Researcher: The target is the FDX-ACB domain of the phenylalanine–tRNA ligase beta subunit from Burkholderia mallei: SKFPPVRRDIAVVVDQKVEVQALFDEMKKALADDACKFVQRVALFDEFRAKSNTSGGLSAHEKSLAFRVTLQDAAGTLQDETVDQAIQTLVDRMARVYGARLR

The starting binder is a nanobody: QVQLQESGGGLVQPGGSLRLSCAASGFSITRSLMNWVRQAPGEGREWVSSIRVPYNSTYYADSVKGRFTIARDNVKNTLYLLMDSLKSDDTAVYYCARKKRYMNVRSGNYQSWGQGTQVTVSS

A model of the two together, with the target as the first chain:
């Protein structure tokens, strides 16, 4: 493509019982939203599990999952507002379905 | 158009308290991750504290936990840092800074910075 992709990393905190695959399946559903039409890839690249209360704000029953979201518009330069809306749509869905919060 | 204006710094004895303010204009603090970052003479910038809505999530560096409190006034669009039990190591210029609401608290990708306010803790 003539236009470079845009990458944004997000980290969310969920209960340790939430399965990573279930979260991915839910995010795939969110990609059908028009706000996410330029999202090309969502990839998990880090998982951190709390063993006890930590300085990172996680309780013993929580884990942190880091996702890399890649966006690209083949026809032009992505506007920052478009990227932000896509990211927020993904975050809102994870919060609604699994109680995820941003780290 | 976006502006962050810090105030409330000054000279204080060890064990003392200060309240810093950061008046924001050109954006709403409720749609941002709002941060305090400090820089001691000759040092790099050190993240201090952050607040994110919804849920009023607050975050603190280990060096300030239990002594500093981040707060906000949505009506005045103003961020605060309440600093108690100040030590000489807290001497620094304190900056108000914003990030996109979805950003990780520890990332360094700040969108806007204030001019800073000097805090000096000296006996």
């Amino acid at each position: 493509s003539k236009f470079p992709p845009v990458r944004r990393d997000i980290a969310v905190v969920v209960d340790q019982k939430v399965e990573v695959q279930a979260l991915f399946d839910e995010m795939k559903k969110a990609l059908a939203d028009d706000a996410c039409k330029f999202v090309q890839r969502v990839a998990l690249f880090d998982e951190f599990r709390a063993k006890s209360n930590t300085s990172g704000g996680l309780s013993a029953h929580e884990k942190s999952l880091a996702f890399r979201v890649t966006l690209q518009d083949a026809a032009g330069t992505l506007q920052d507002e478009t990227v932000d809306q896509a990211i927020q749509t993904l975050v809102d869905r994870m919060a609604r379905v699994y109680g995820a919060r941003l780290r | 158009q976006v502006q962050l204006q810090e105030s409330g710094g000054g000279l204080v004895q060890p064990g003392g308290s200060l309240r810093l303010s950061c008046a924001a204009s050109g954006f709403s603090i409720t749609r941002s991750l709002m941060n305090w970052v400090r820089q001691a003479p000759g040092e790099g910038r050190e993240w201090v504290s952050s607040i994110r809505v919804p849920y009023n999530s607050t975050y603190y560096a280990d060096s300030v936990k239990g002594r500093f409190t981040i707060a906000r006034d949505n009506v005045k669009n103003t961020l605060y840092l309440l600093m108690d039990s100040l030590k000489s190591d807290d001497t620094a210029v304190y900056y108000c800074a914003r990030k996109k609401r979805y950003m990780n608290v520890r990332s360094g990708n700040y969108q806007s910075w204030g001019q800073g306010t000097q805090v000096t803790v000296s006996s």

How does it sit?

Modeller: All structures and outcomes here are computed predictions, with no experimental measurement behind them. Numbering runs sequentially along each chain, without an antibody scheme.

In CDR2, Arg52 rests against target Leu102 and hydrogen-bonds to the backbone of target Arg103, while Tyr59 does the converse. In CDR3, Lys100 forms salt bridges with the target's helical Asp80 and Asp84, Arg101 reaches target Gln88, and Tyr102 lies between helix and strand.

Researcher: What about Tyr102→His? The tyrosine hydrogen-bonds to target Arg8 and Asp84 and also touches Ile10, Ile87 and Leu102.

Modeller: The mutant ranks lower than the start, which stays as the template for further substitutions. No reliable pose emerges. Histidine is probably too small and polar for this partly hydrophobic site.

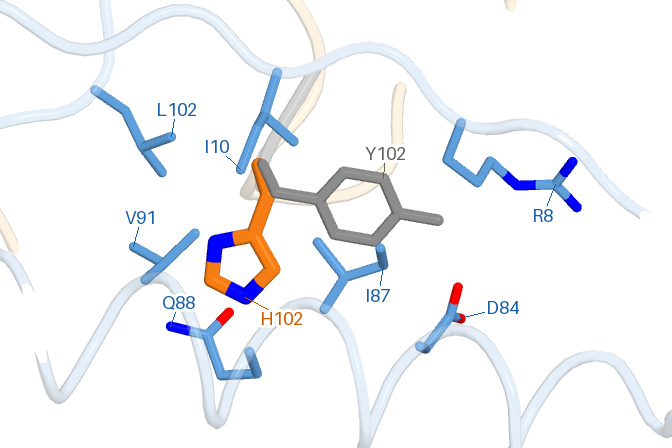
Tyr102→His overlaid on the earlier pose, with the old side chain gray, the new one orange, and target residues including Arg8, Asp84 and Ile87 blue. Here and below, any dashes link polar atoms that lie close in one sampled model; the discussion ignores those that don't recur across predictions.

Researcher: And Asn104→His, where the asparagine only grazes target Ala11 and Arg103?

Modeller: It is disfavored by the calculation, and the binder's placement becomes uncertain. Such faint original contacts don't explain the loss.

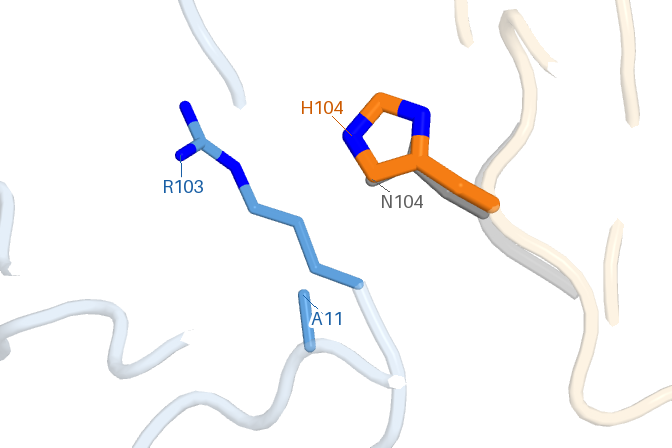
Asn104→His beside target Ala11 and Arg103.

Researcher: Arg101→Tyr/Tyr102→Lys replaces both the hydrogen-bond partner of target Gln88 and the ring between helix and strand. How does it fare?

Modeller: The pair is predicted to be deleterious and has no dependable pose. Lysine may sit poorly among hydrophobic side chains, though either substitution could be responsible.

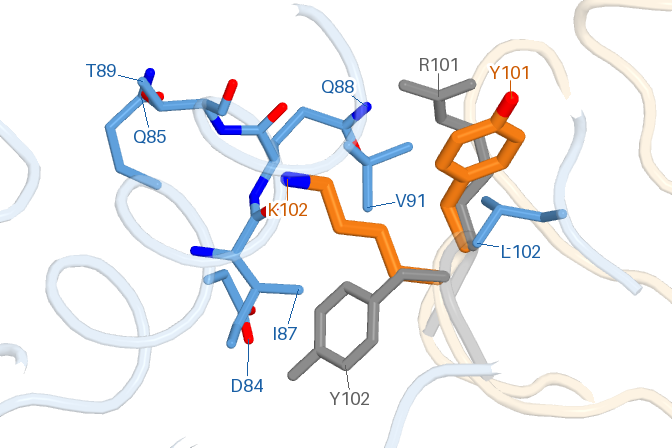
Arg101→Tyr/Tyr102→Lys overlaid on the earlier pose, near target Asp84, Ile87 and Gln88.

Researcher: Tyr102→Phe removes the hydroxyl from the residue bonded to target Arg8 and Asp84. What follows?

Modeller: This mutant ranks higher and becomes the template. The pose shifts, setting Phe102 against target Asp84, Ile87, Gln88 and Leu102. Binder Pro54 meets target Gln88, and Tyr55 hydrogen-bonds to target Asp92, while Lys100 leaves target Asp84 and approaches the positive Arg8. The new packing and CDR2 contacts plausibly outweigh the lost polar interactions.

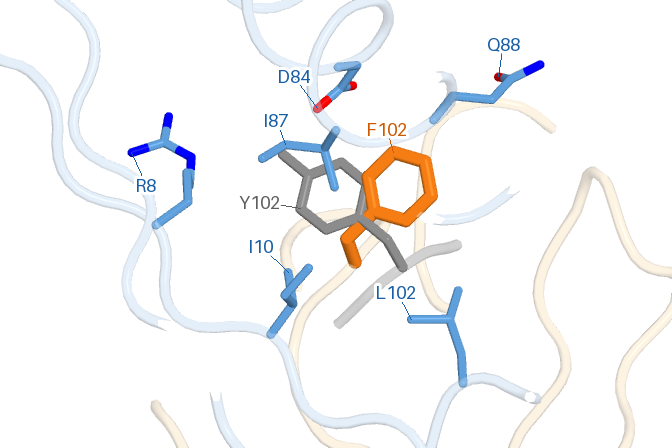
Tyr102→Phe among target Arg8, Ile10, Asp84, Ile87, Gln88 and Leu102.

Researcher: What does Arg52→Leu do, given the arginine's contacts with target Leu102 and the Arg103 backbone?

Modeller: It is predicted to weaken binding greatly, and the complex cannot be placed with confidence. Leucine's side chain is shorter and cannot donate a hydrogen bond, so the link to the target backbone probably matters.

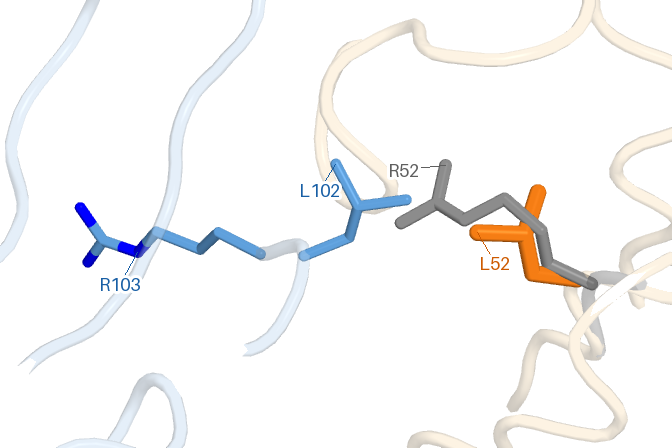
Arg52→Leu overlaid on the earlier pose, beside target Leu102 and Arg103.

Researcher: Consider Lys100→Pro/Arg101→Ile. The lysine lies against target Arg8, and the arginine now only brushes target Asp84 and Gln88.

Modeller: The pair is predicted to be neutral, so the template stays. Pro100 has no lasting target contact, Ile101 skims target Asp84, and Pro54 leaves target Gln88. Neither old side chain seems essential here, although opposing effects could cancel.

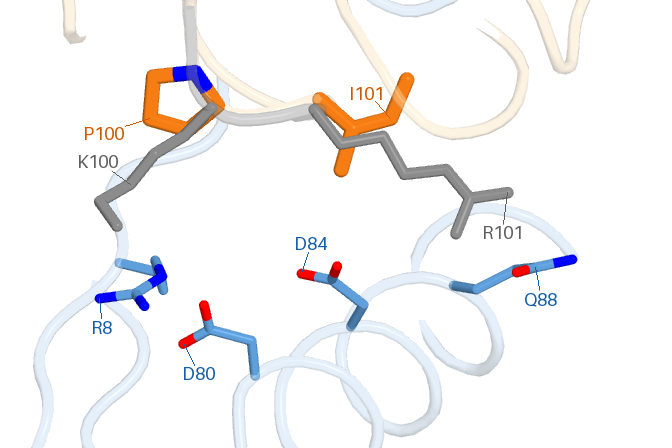
Lys100→Pro/Arg101→Ile with target Arg8, Asp80, Asp84 and Gln88.

Researcher: And Phe102→Tyr/Arg106→Phe? Phe102 sits against the target helix and Leu102, while Arg106 touches target Gly56.

Modeller: That mutant is far inferior by the score and lacks a trustworthy pose. Restoring tyrosine reverses an earlier gain, which may contribute, but its share cannot be separated from that of Phe106.

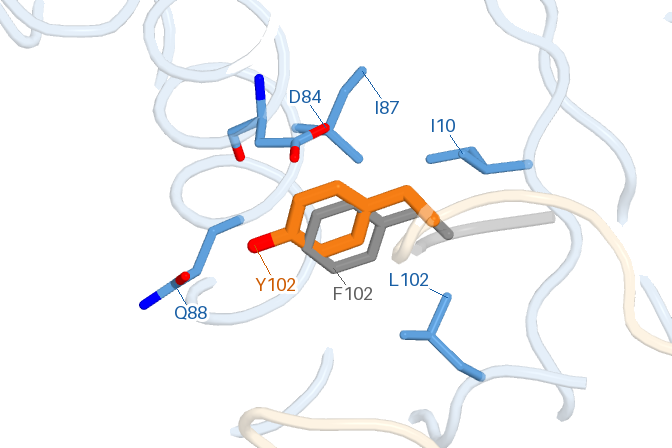
Phe102→Tyr overlaid on the earlier pose, near target Asp84, Ile87, Gln88 and Leu102.

Researcher: Arg52→Ser/Phe102→Leu changes two residues touching target Leu102, one also bonded to the target's Arg103 backbone. What is the result?

Modeller: It ranks far lower, with no well-defined placement. Losing Arg52 may be enough, as its single substitution suggests, so this says little about leucine at binder position 102.

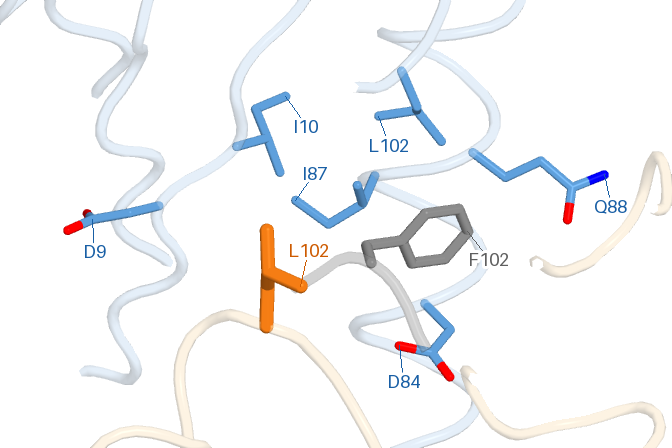
Phe102→Leu overlaid on the earlier pose, near target Ile10, Ile87 and Leu102.

Researcher: What about Tyr55→Phe? The tyrosine lies against target Val91 and Asp92 and hydrogen-bonds to the latter.

Modeller: It ranks about level and is not kept. Phe55 contacts target Leu102 instead, so hydrophobic packing may offset the missing hydrogen bond.

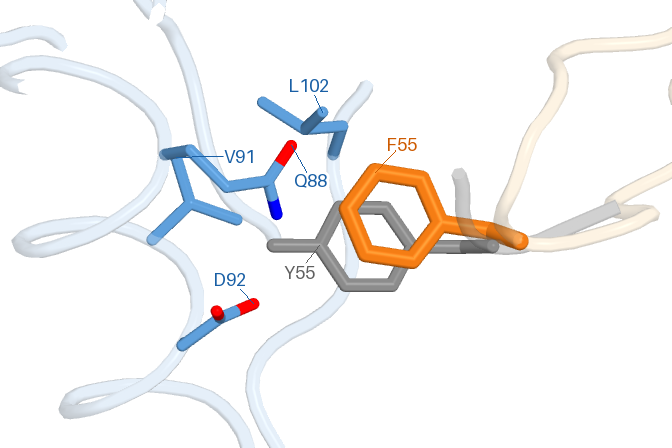
Tyr55→Phe with target Gln88, Val91, Asp92 and Leu102.

Researcher: How does Asn104→Phe fare, at that light contact with target Ala11 and Arg103?

Modeller: The calculation disfavors it. The ring lies along the target strand at Asp9, Ile10 and Ala11, but binder Arg106 loses target Gly56. Bulk here may displace the neighboring part of CDR3, so added contacts need not help.

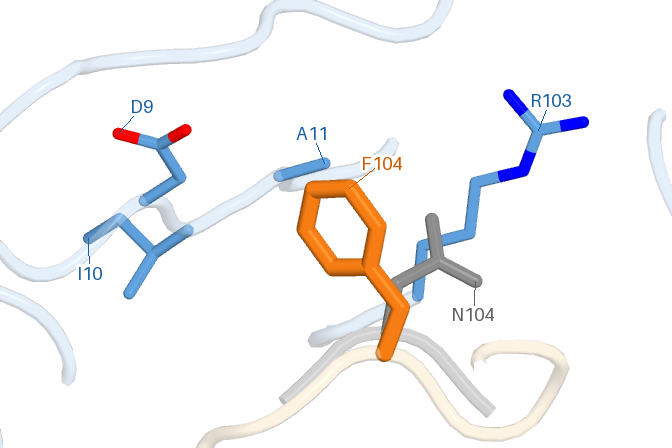
Asn104→Phe beside target Asp9, Ile10, Ala11 and Arg103.

Researcher: Take Tyr55→Asn/Met103→Tyr. Tyr55 engages target Val91 and Asp92, while Met103 hardly reaches target Arg103.

Modeller: Together they are predicted to be strongly deleterious, leaving the pose unresolved. Since phenylalanine is tolerated at 55, losing the ring is a plausible cause, but so is crowding from Tyr103.

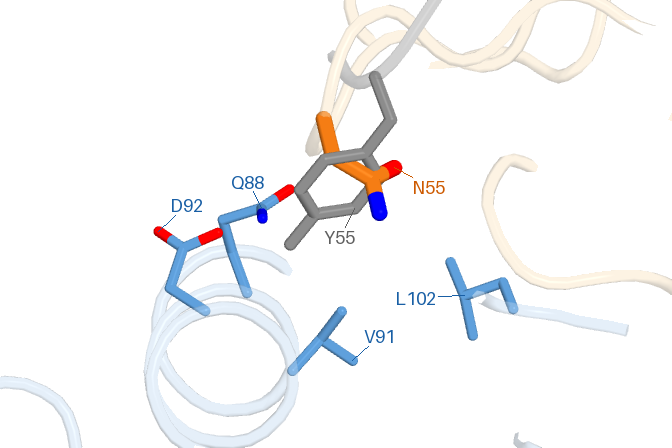
Tyr55→Asn with target Gln88, Val91, Asp92 and Leu102.

Researcher: And Lys100→Arg, where the lysine lies against the similarly charged target Arg8?

Modeller: It is favored by the calculation and joins the template. Arg100 stays beside target Arg8 but also forms a salt bridge with target Asp80. Its longer reach and broad guanidinium group may suit this spot better.

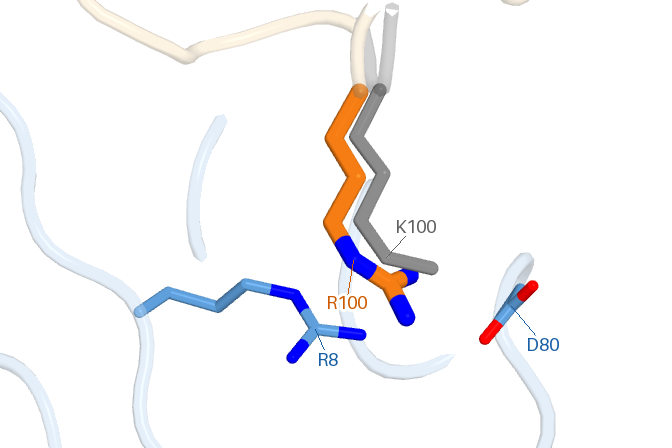
Lys100→Arg with target Arg8 and Asp80.

Researcher: What comes of Met103→Ser/Arg106→Tyr? The methionine grazes target Arg103, and the arginine rests on target Gly56.

Modeller: The mutant is superior by the score, and both substitutions carry forward. Ser103 remains peripheral, whereas Tyr106 covers target Gly56, Gly57 and Arg103. Elsewhere, binder Arg31 gains a salt bridge to target Asp84, and Tyr55 and Asn104 settle against target Val91 and Ala11, respectively. A flat ring probably suits the exposed glycine backbone, though serine may contribute too.

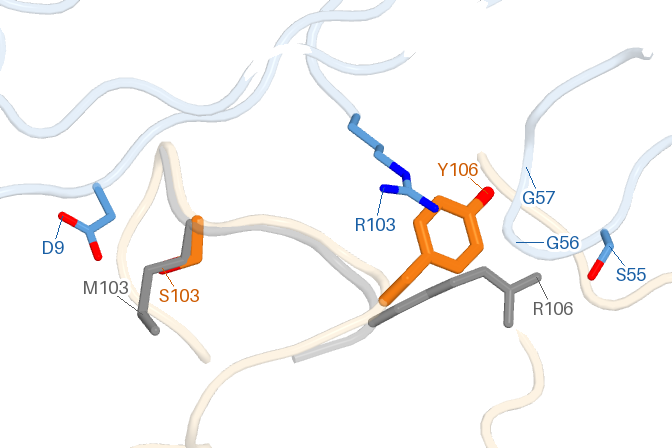
Met103→Ser/Arg106→Tyr near target Gly56, Gly57 and Arg103.

Researcher: Phe102→Gln/Ser103→Gln replaces the ring against the target helix and the serine near target Arg103. How does it compare?

Modeller: It is predicted to weaken binding. The binder adopts a different pose, in which neither glutamine holds a steady target contact. A flexible amide is probably a poor replacement for the ring, although the two effects are not separated.

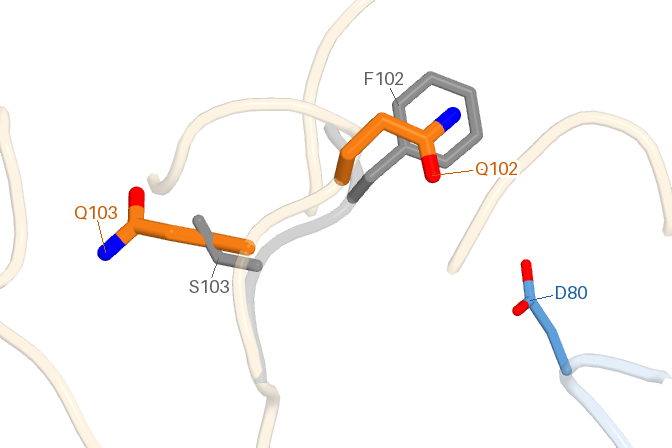
Phe102→Gln/Ser103→Gln with the old binder overlaid on the new pose, near target Asp80.

Researcher: What about Arg100→Pro? In this template, the arginine's steady partner is target Arg8.

Modeller: It is strongly disfavored by the calculation. Proline scarcely reaches Arg8, and binder Tyr59 loses its bond to the target's Leu102 backbone, despite a new salt bridge from Arg101 to target Asp84. Proline is tolerated when it replaces lysine alongside Arg101→Ile, so the cost may reflect losing arginine in particular, or the changed surroundings.

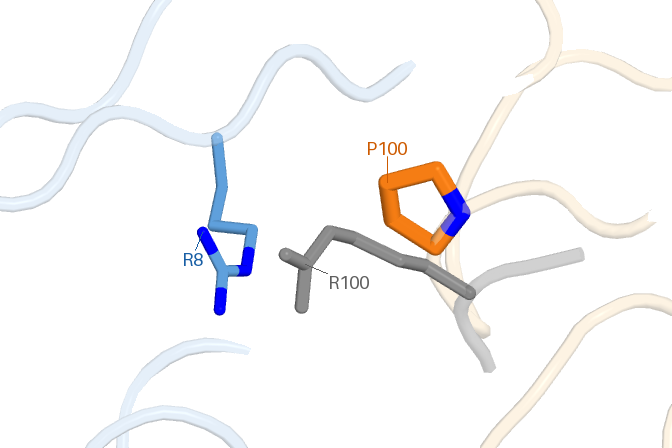
Arg100→Pro beside target Arg8.

Researcher: And Phe102→Tyr/Asn104→Ser? Phe102 contacts target Asp84, Ile87, Gln88 and Leu102, and Asn104 now rests against target Ala11 and Arg103.

Modeller: The pair is predicted to be beneficial and enters the template. Tyr102 keeps that packing and adds a hydrogen bond to target Gln88, while Ser104 makes only light contact. Binder Tyr55 gains target Leu102, and Arg101 meets target Asp84. Tyrosine trails phenylalanine in the starting background, so the smaller serine or the intervening substitutions may let its hydroxyl fit. Serine could also supply the gain itself.

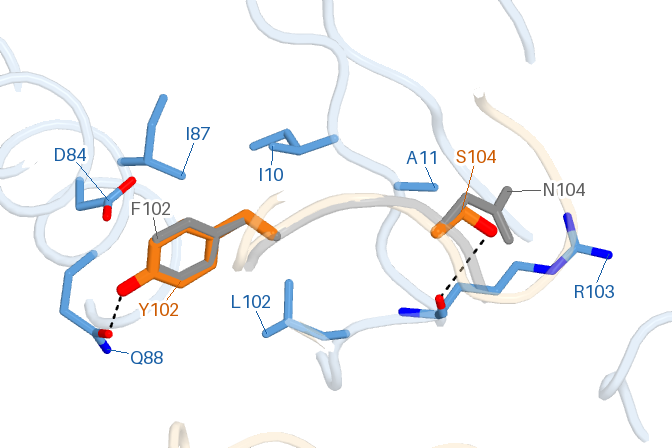
Phe102→Tyr/Asn104→Ser with target Ala11, Asp84, Ile87, Gln88, Leu102 and Arg103.

Researcher: How does Arg100→Lys/Tyr106→Gly fare? Arg100 touches target Arg8, and Tyr106 covers target Gly56, Gly57 and Arg103.

Modeller: It ranks much lower, and no pose is convincing. Lysine undoes a favored substitution and glycine removes the ring entirely, so both may contribute.

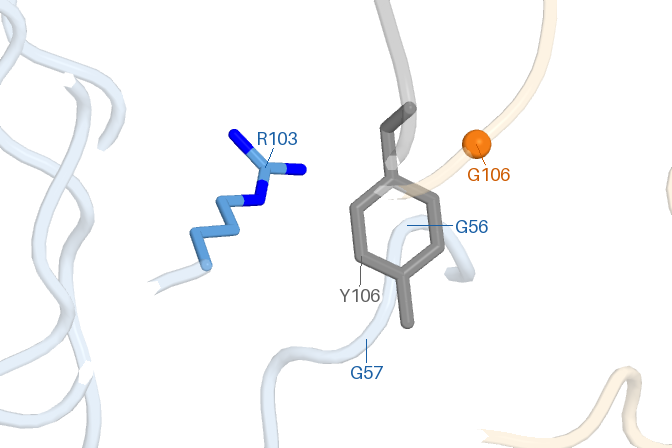
Tyr106→Gly overlaid on the earlier pose, near target Gly56, Gly57 and Arg103.

Researcher: What does Tyr106→Arg do alone, at that same patch?

Modeller: The prediction is for much weaker binding. Arg106 retains only the packing against target Gly56 and brings its charge near target Arg103. Binder Tyr55 loses a hydrogen bond to target Gln88, and Arg101 leaves target Asp84. This isolates tyrosine's advantage over arginine, probably broader packing without charge repulsion.

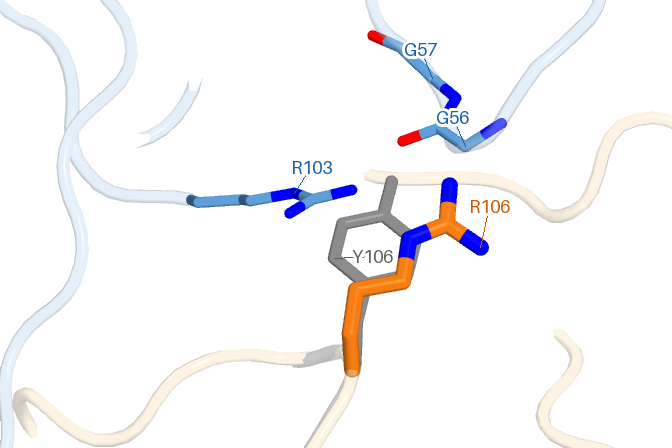
Tyr106→Arg beside target Gly56, Gly57 and Arg103.

Researcher: And Tyr55→Glu/Tyr106→Trp? Tyr55 now hydrogen-bonds to target Gln88 and Asp92 and touches Val91 and Leu102, while Tyr106 covers the target's glycine pair and Arg103.

Modeller: The mutant is markedly inferior by the score. Trp106 keeps the packing and adds hydrogen bonds to the backbone of target Gly56 and Arg103, but Glu55 merely brushes target Leu102. Binder Arg52 loses its bond to target Arg103, Tyr59 its packing there, and Arg101 its contact with target Asp84. Glutamate is the likelier culprit, bringing negative charge to a hydrophobic patch beside target Asp92, but tryptophan is not assessed alone.

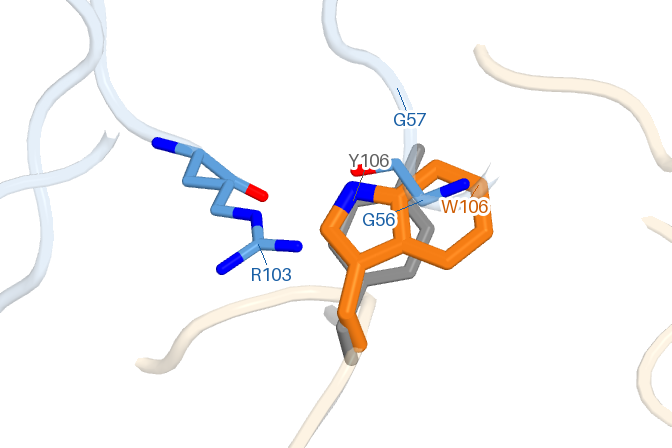
Tyr106→Trp beside target Gly56, Gly57 and Arg103.

Researcher: Which design ranks highest overall?

Modeller: The template carrying Lys100→Arg/Met103→Ser/Asn104→Ser/Arg106→Tyr, with position 102 back at tyrosine. It ranks far above the start, and its predicted interface is confident. Its sequence is: QVQLQESGGGLVQPGGSLRLSCAASGFSITRSLMNWVRQAPGEGREWVSSIRVPYNSTYYADSVKGRFTIARDNVKNTLYLLMDSLKSDDTAVYYCARKRRYSSVYSGNYQSWGQGTQVTVSS

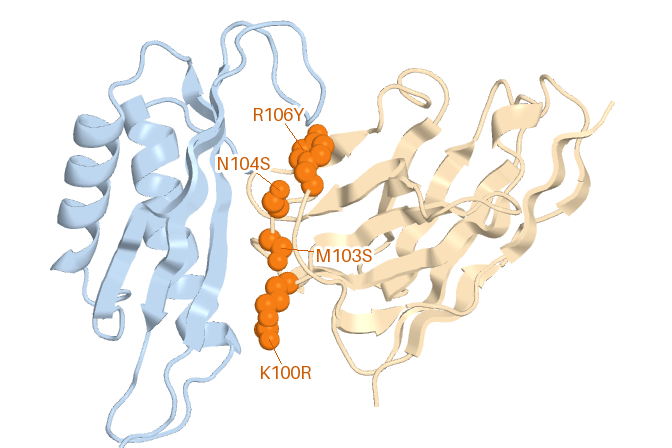
The whole final complex, with the target pale blue, the binder pale orange, and side chains that differ from the start as orange spheres.

Researcher: What does this target want from a binder?

Modeller: The predictions favor aromatic rings at binder positions 55, 102 and 106. Position 55 takes tyrosine against target Val91 and Asp92, with phenylalanine tolerated. Position 102 takes phenylalanine or tyrosine against target Ile87 and Leu102, the choice apparently depending on its neighbors. Position 106 takes tyrosine over target Gly56, Gly57 and Arg103.

They also favor keeping the hydrogen bonds to the backbone of target Leu102 and Arg103, supplied by binder Arg52, Tyr59 and the main chain of Val105. Arginine is preferred at binder position 100, and Arg31 and Arg101 face the target's acidic Glu81 and Asp84, respectively. Small serines fit at binder positions 103 and 104, though neither is assessed alone.

The calculations argue against replacing Arg52, putting a ring at 104 or placing positive charge at 106. Mutants with polar, nonaromatic residues at 55 or 102 also rank lower, always with a second substitution present, and histidine at 102 is disfavored on its own.